Client: The target is a bacterial PIN domain-containing protein: MAEITGRELHLAKKALAIAVLAIERQPRPFQSYSDMQDMKGLLDLLVPGDIELAFYARSARIAVTGDPD

The starting binder is an antibody Fv, with each chain numbered sequentially: VH: QVQLVQSGAEVKETGESLNISCKVSGNSYINLPVSWVRQMPGNGLEWMGRIDPDDSTTNYRPSFQGHVTISADKSTSTAYLQWRSLKASDTAMYYCARPEVSFPSGPSPRSVKTIWGQGTMVTVSS VL: EIVMTQSPLTLPVTPGAPASISCRSSQSVVSLYGTNKLDWYLQKPGQSPQLLIYLASDRASGVPDRFSGSGSGTDFTLKISRVEAEDVGVYYCMQFLNYQDFGQGTRLEIK

Predicted starting complex, target first:
Amino acid sequence: MAEITGRELHLAKKALAIAVLAIERQPRPFQSYSDMQDMKGLLDLLVPGDIELAFYARSARIAVTGDPD
Amino acid sequence: QVQLVQSGAEVKETGESLNISCKVSGNSYINLPVSWVRQMPGNGLEWMGRIDPDDSTTNYRPSFQGHVTISADKSTSTAYLQWRSLKASDTAMYYCARPEVSFPSGPSPRSVKTIWGQGTMVTVSS
Amino acid sequence: EIVMTQSPLTLPVTPGAPASISCRSSQSVVSLYGTNKLDWYLQKPGQSPQLLIYLASDRASGVPDRFSGSGSGTDFTLKISRVEAEDVGVYYCMQFLNYQDFGQGTRLEIK
């Protein structure tokens, strides 16, 4: 069985944050709301604090838009 | 199938040092942080802090910072709670706990539980 | 530190009757993604705690559907639709938005 730790877990959290942002940027009729909610919940389970969560959200904004804000 | 097995009960005197352990055994897909939780006699649960076992990053409740040290040994999958100088008010049951998140096949919802150790009773007399 | 206040502190219940436990936080426990970082635990007599509800409303693995959680922001409720003898113990809410804080506990008793 595969174990996700360290850098791999970090990249997975970042990928989830990017996916959430990508869905949020879609027009509302085309959003996969259930997928988006599940990804948000998973991030909140995997990332223990709001400061760390803000780090991933900021990283996603940079990756998708080139703008930290 | 993941279990957290804690070291045995301790009877100590004020001023002594102590190190209690929490060994993670069994298969774990995601190696999430281990928390320590205190329960003083007749009282509720109190979170003390947590450690990420991969990089040893720690976070403490401020009231415990400086009084206890949380550490881990990655090679043995063991977390530790340490006191340099015990106080009578350290008499309590101490639990370790960590989340367990698993992903069933296909689109099924995730499975979540918290795995708790059996507890280590620490008694400190003066 | 987020203060978690439970009510009632002691809850005597007739077997088969519903039960409801309130948990209020001193600050919102909603993450930047809009998720309530609020869990419910049960500690049965002589046992380690066990997770019942996570993220305010999702049942943990193996938890019967008579347990449900609801609420958002600062006000949360755990409900047991039909109390059974095995449900005796102390119920704790816990926030994990910033550090972790437990409520003081609600002792459920069969009368």

Where do they meet?

Consultant: Mainly along the target's largely helical stretch from D38 to A57. The light chain surrounds the target's acidic D44 and reaches D50 and L53, while the heavy chain covers L42, L46, P48 and the N-terminus. Both touch L45. All structures and binding effects here are model predictions, not experimental findings.

Client: What does heavy-chain V112→I / light-chain K37→E do?

Consultant: It is predicted to destabilize the complex severely. Light-chain K37 forms a salt bridge with target D44 and hydrogen-bonds to the D44 and V47 backbone, whereas heavy-chain V112 only grazes L45. The variant has no reliable pose. Placing a negative charge beside D44 is the likelier problem, though the substitutions come together.

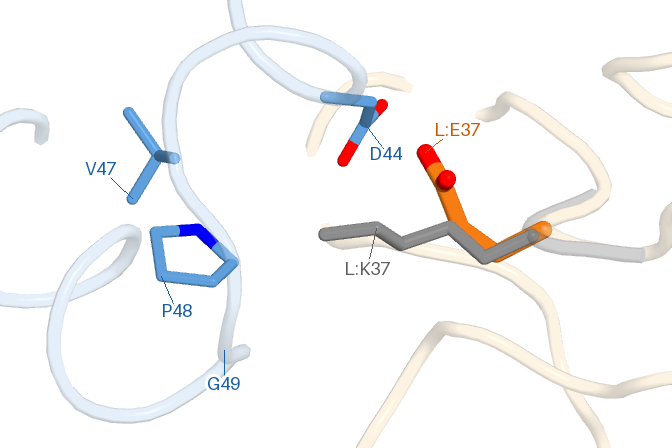
Light-chain K37→E overlaid on the earlier pose near target D44 and V47, with the old side chain gray, the new one orange and target residues blue. The close-ups each come from a single predicted structure, whose polar contacts are dashed; the text follows the consensus of the predictions, so the two can differ.

Client: And heavy-chain R110→T / light-chain Y33→S?

Consultant: This is a far poorer predicted binder. In the starting design, light-chain Y33 lies against target V20, K40, L43 and L53, and heavy-chain R110 touches L45 and hydrogen-bonds to the D38 backbone. The model cannot place the variant with confidence, but two short side chains probably leave much of that surface uncovered.

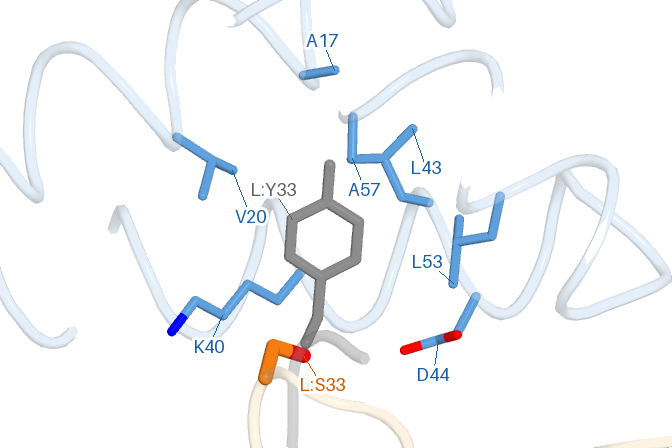
Light-chain Y33→S overlaid on the earlier pose, among target V20, K40, L43 and L53.

Client: What about heavy-chain R110→F / light-chain L55→T?

Consultant: The pair is predicted to impair binding, again with an uncertain pose. Phenylalanine cannot donate the arginine's hydrogen bond to target D38. Threonine is smaller and more polar than light-chain L55, which rests on target G41 and L45. Either change could be responsible.

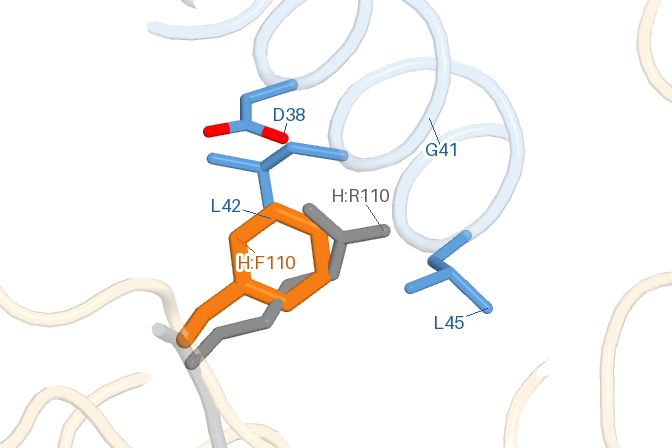
Heavy-chain R110→F beside target D38, L42 and L45.

Client: How does heavy-chain R50→L / light-chain L55→V fare?

Consultant: It is much less likely to bind, by the model. Heavy-chain R50 originally leans on target P48, and valine may lack the reach of light-chain L55 toward L45. With no dependable pose, the new contacts are unknown.

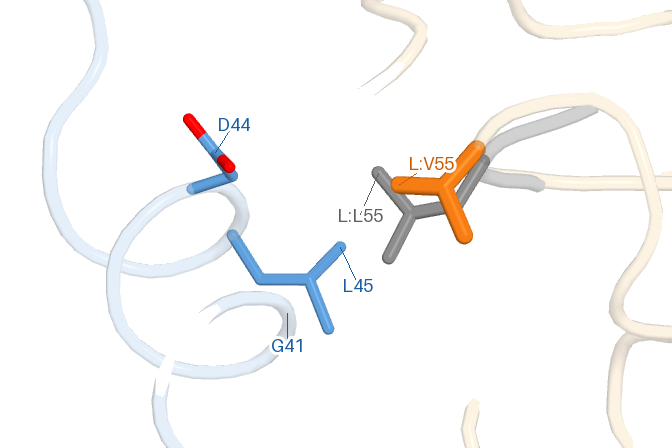
Light-chain L55→V overlaid on the earlier pose, near target G41, D44 and L45.

Client: And heavy-chain Y29→S / light-chain S31→N?

Consultant: That is expected to reduce affinity sharply, and no trustworthy pose emerges. Heavy-chain Y29 bonds to target I4 through its backbone, which serine could also do. Light-chain S31 hydrogen-bonds to D44, and the larger asparagine may fit poorly there, though that is only an inference.

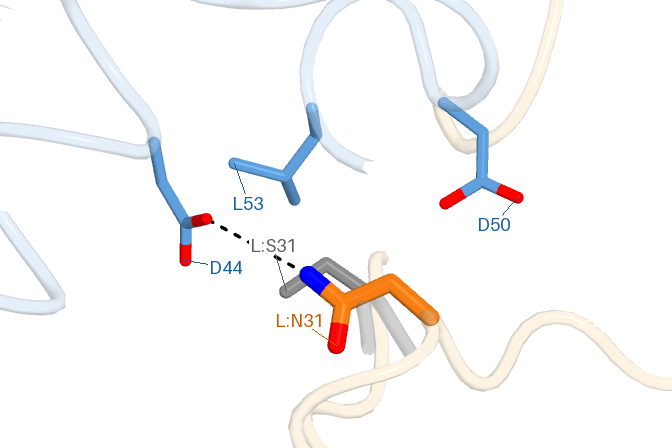
Light-chain S31→N near target D44, D50 and L53.

Client: What happens with light-chain L32→I / K37→R?

Consultant: This variant is predicted to stabilize the complex and becomes the incumbent. Isoleucine keeps the leucine's backbone bond to target D50 and its packing against L53 and A54. Arginine retains the lysine's contacts, adds a hydrogen bond to the P48 backbone and touches G49. Its broad guanidinium group plausibly suits this cluster of carbonyls, although isoleucine may contribute too. Heavy-chain R110 meanwhile loses its bond to D38.

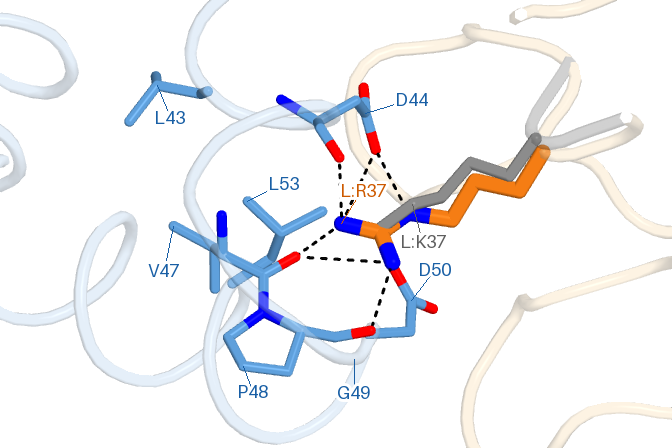
Light-chain K37→R with target D44, V47, P48 and G49.

Client: What about heavy-chain L32→P / light-chain I32→S?

Consultant: The substitutions are predicted to impair binding greatly. Heavy-chain L32 covers target L46, whereas proline only brushes L45. The light-chain serine gains a hydrogen bond to D50 but leaves L53. Heavy-chain contacts with T5, G6 and L9 also vanish, while others appear at M1, D38 and L45. The additions apparently cannot make up for the lost hydrophobic packing.

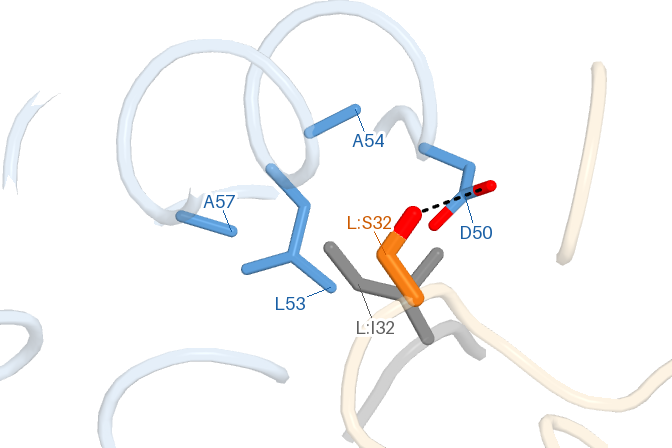
Light-chain I32→S beside target D50, L53 and A54.

Client: And heavy-chain Y29→K / light-chain T35→N?

Consultant: It is a better predicted binder, so both substitutions carry forward. The lysine keeps the backbone bond to target I4 and adds contact with M1. The asparagine holds D44 as threonine did, and its longer amide side chain also reaches the K40 backbone. Either addition could explain the gain.

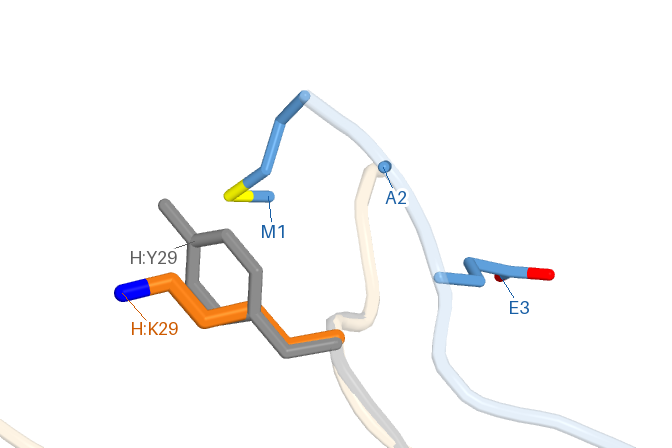
Heavy-chain Y29→K near target M1, A2 and E3.

Client: How about heavy-chain N31→S / light-chain Y33→P?

Consultant: The model makes it far less likely to bind. Heavy-chain N31 had rested on target T5, and serine merely skims E3, I4 and L9. Proline still touches K40, L43 and L53 and adds D44, but it loses the tyrosine's contact with V20. As with the earlier serine at light-chain 33, a large ring may be missed, though neither substitution comes alone.

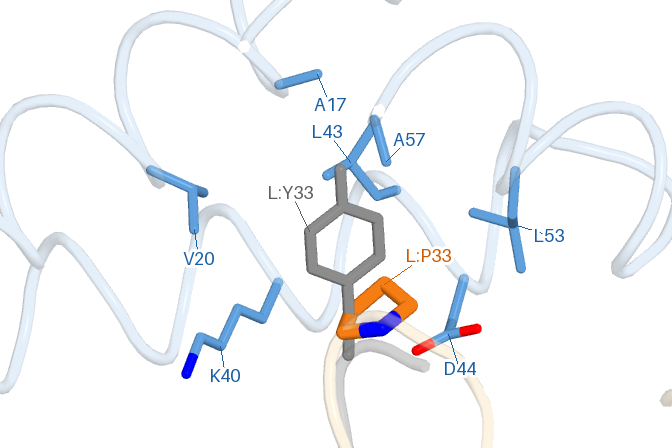
Light-chain Y33→P among target V20, K40, L43, D44 and L53.

Client: What does heavy-chain P99→R / S111→A do?

Consultant: It is expected to enhance affinity and takes over as the incumbent. P99 makes no lasting target contact, but arginine reaches target L45, plausibly helping to bury it. Position 111 has no consistent contact as serine or alanine, although an indirect effect on the loop remains possible.

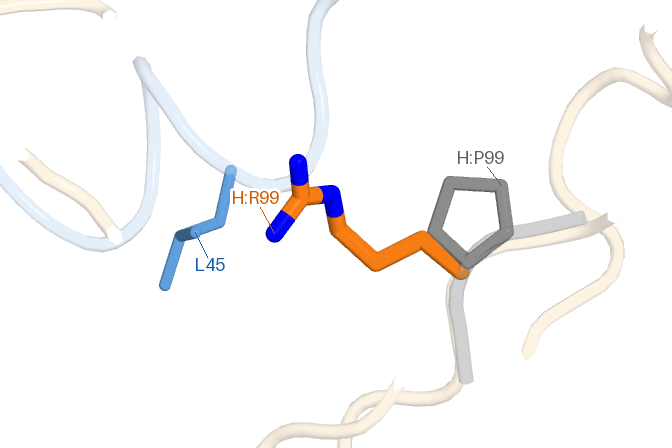
Heavy-chain P99→R next to target L45.

Client: And heavy-chain S28→G / light-chain I32→R?

Consultant: Predicted binding is essentially unchanged, so the incumbent stays. Heavy-chain 28 only skirts the target's N-terminus either way. The arginine preserves the backbone bond to target D50 and the packing on L53 and A54, and extends to A57. Its long aliphatic stem seems able to stand in for isoleucine.

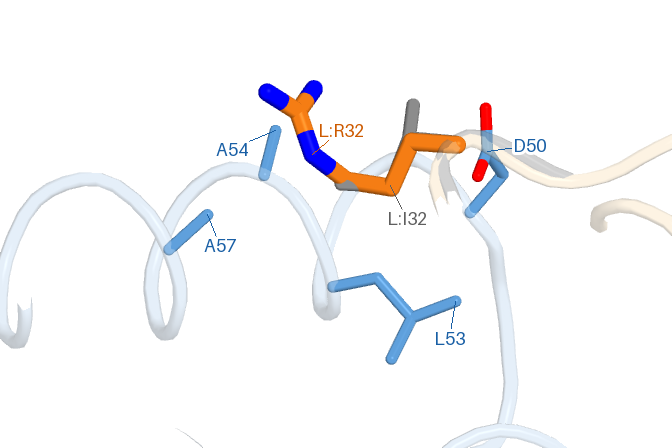
Light-chain I32→R with target D50, L53, A54 and A57.

Client: What about light-chain I32→L / R37→K?

Consultant: Restoring these starting residues is predicted to destabilize the complex. Leucine still meets target L53 and A54 but loses the D50 backbone bond. Lysine gives up P48, G49 and, in this setting, the D44 salt bridge. Light-chain N98 also lets go of D50, and heavy-chain V112 of L45. This supports the isoleucine and arginine as a pair without separating them.

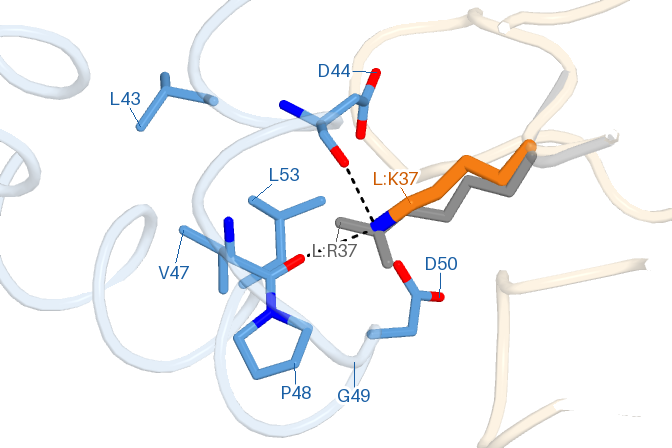
Light-chain R37→K near target D44, V47, P48 and G49.

Client: And light-chain I32→V / R37→K?

Consultant: This too is a poorer predicted binder than the incumbent. Valine keeps only target L53, and lysine loses the same contacts as before. Light-chain N35 and N98 also drop their bonds to the K40 and D50 backbone. The shared lysine is a reasonable suspect, but position 32 changes in both variants.

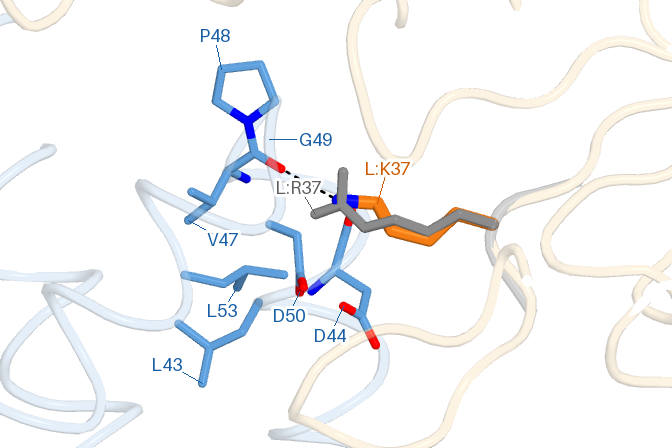
Light-chain R37→K beside target D44, P48, G49 and D50.

Client: How does heavy-chain D54→N / V101→A compare?

Consultant: It is expected to reduce affinity. Asparagine keeps the aspartate's hydrogen bond to the backbone of target G6 and adds contact with T5. Alanine, however, no longer reaches L46 as valine does, and light-chain contacts with G49, D50 and A54 slip. Uncovering L46 is the more evident explanation, though it is not isolated.

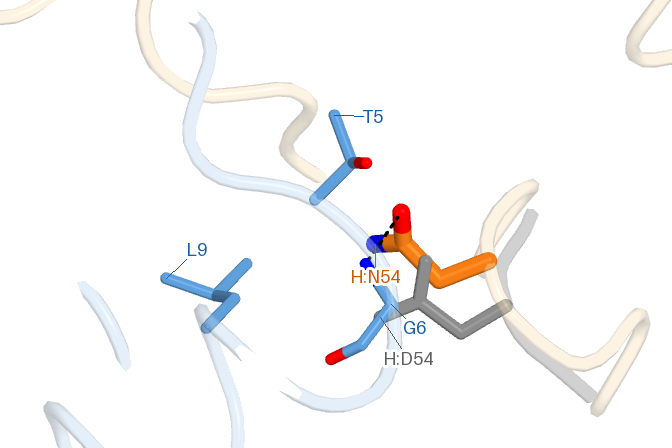
Heavy-chain D54→N near target T5, G6 and L9.

Client: What happens with light-chain R37→L / L55→R?

Consultant: The variant is predicted to destabilize the complex strongly. Leucine at 37 touches target D44 but can form neither the salt bridge nor the arginine's three hydrogen bonds to the target backbone. Arginine at 55 stays on L45 and gains a bond to the G41 backbone, while heavy-chain R99 loses L45. A positive charge at 55 apparently does not replace one at 37.

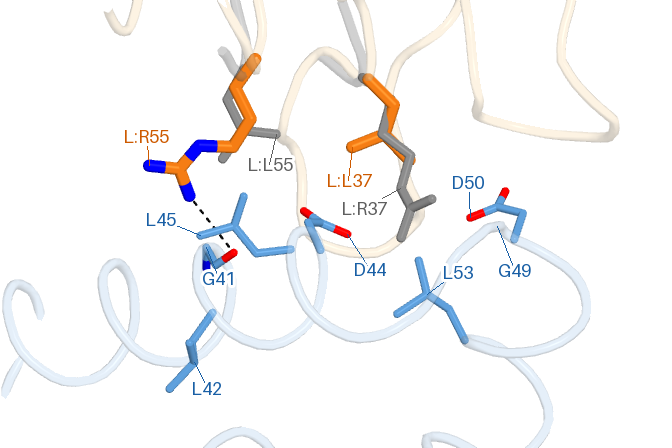
Light-chain R37→L / L55→R around target G41, D44, L45 and G49.

Client: And heavy-chain L32→V / light-chain N35→T?

Consultant: That is a much poorer predicted binder. Valine loses the leucine's hold on target L46, and neighboring heavy-chain I30 loses it too. Threonine still hydrogen-bonds to D44 but gives up its packing there and the K40 bond. Since earlier incumbents tolerate this threonine, I suspect the exposed L46, which also fits the proline result at heavy-chain 32.

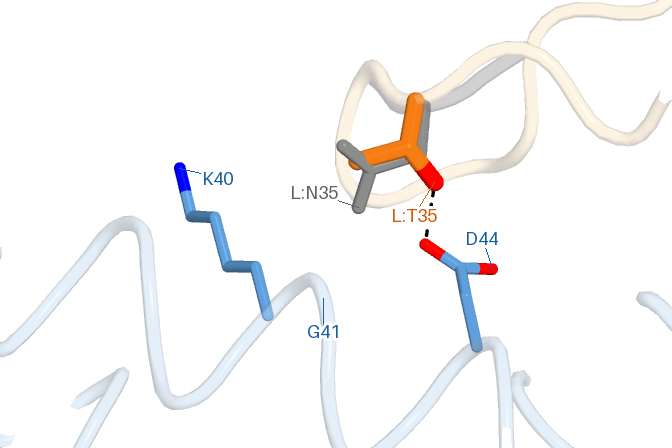
Light-chain N35→T beside target K40, G41 and D44.

Client: Which design is best overall?

Consultant: The incumbent carrying heavy-chain Y29→K / P99→R / S111→A and light-chain L32→I / T35→N / K37→R. It is a far better predicted binder than the start, with a confidently modelled interface: VH: QVQLVQSGAEVKETGESLNISCKVSGNSKINLPVSWVRQMPGNGLEWMGRIDPDDSTTNYRPSFQGHVTISADKSTSTAYLQWRSLKASDTAMYYCARREVSFPSGPSPRAVKTIWGQGTMVTVSS VL: EIVMTQSPLTLPVTPGAPASISCRSSQSVVSIYGNNRLDWYLQKPGQSPQLLIYLASDRASGVPDRFSGSGSGTDFTLKISRVEAEDVGVYYCMQFLNYQDFGQGTRLEIK

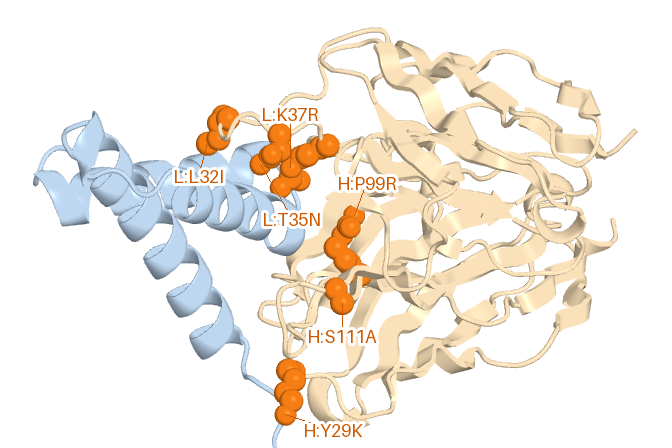
The whole final complex, with the target pale blue, the binder pale orange and side chains that differ from the start as orange spheres.

Client: So what does this target want from a binder?

Consultant: The predictions favor hydrogen-bond donors around target D44: serine at light-chain 31, asparagine at 35 and a positive charge at 37, preferably an arginine that also reaches the V47 and P48 backbone.

They also favor covering the target's leucines. Heavy-chain I30, L32 and V101 meet L46, while heavy-chain R99 and R110 and light-chain L55 meet L45. Light-chain 33 appears to need a large ring spanning V20, L43 and L53. At light-chain 32, isoleucine or arginine can pack on L53 and A54 while the backbone bonds to D50.

The predictions argue against an acidic or hydrophobic residue at light-chain 37, shrinking the side chains over those leucines, and trading packing for a single polar contact. Because the substitutions all come in pairs, each preference for an individual position remains an inference.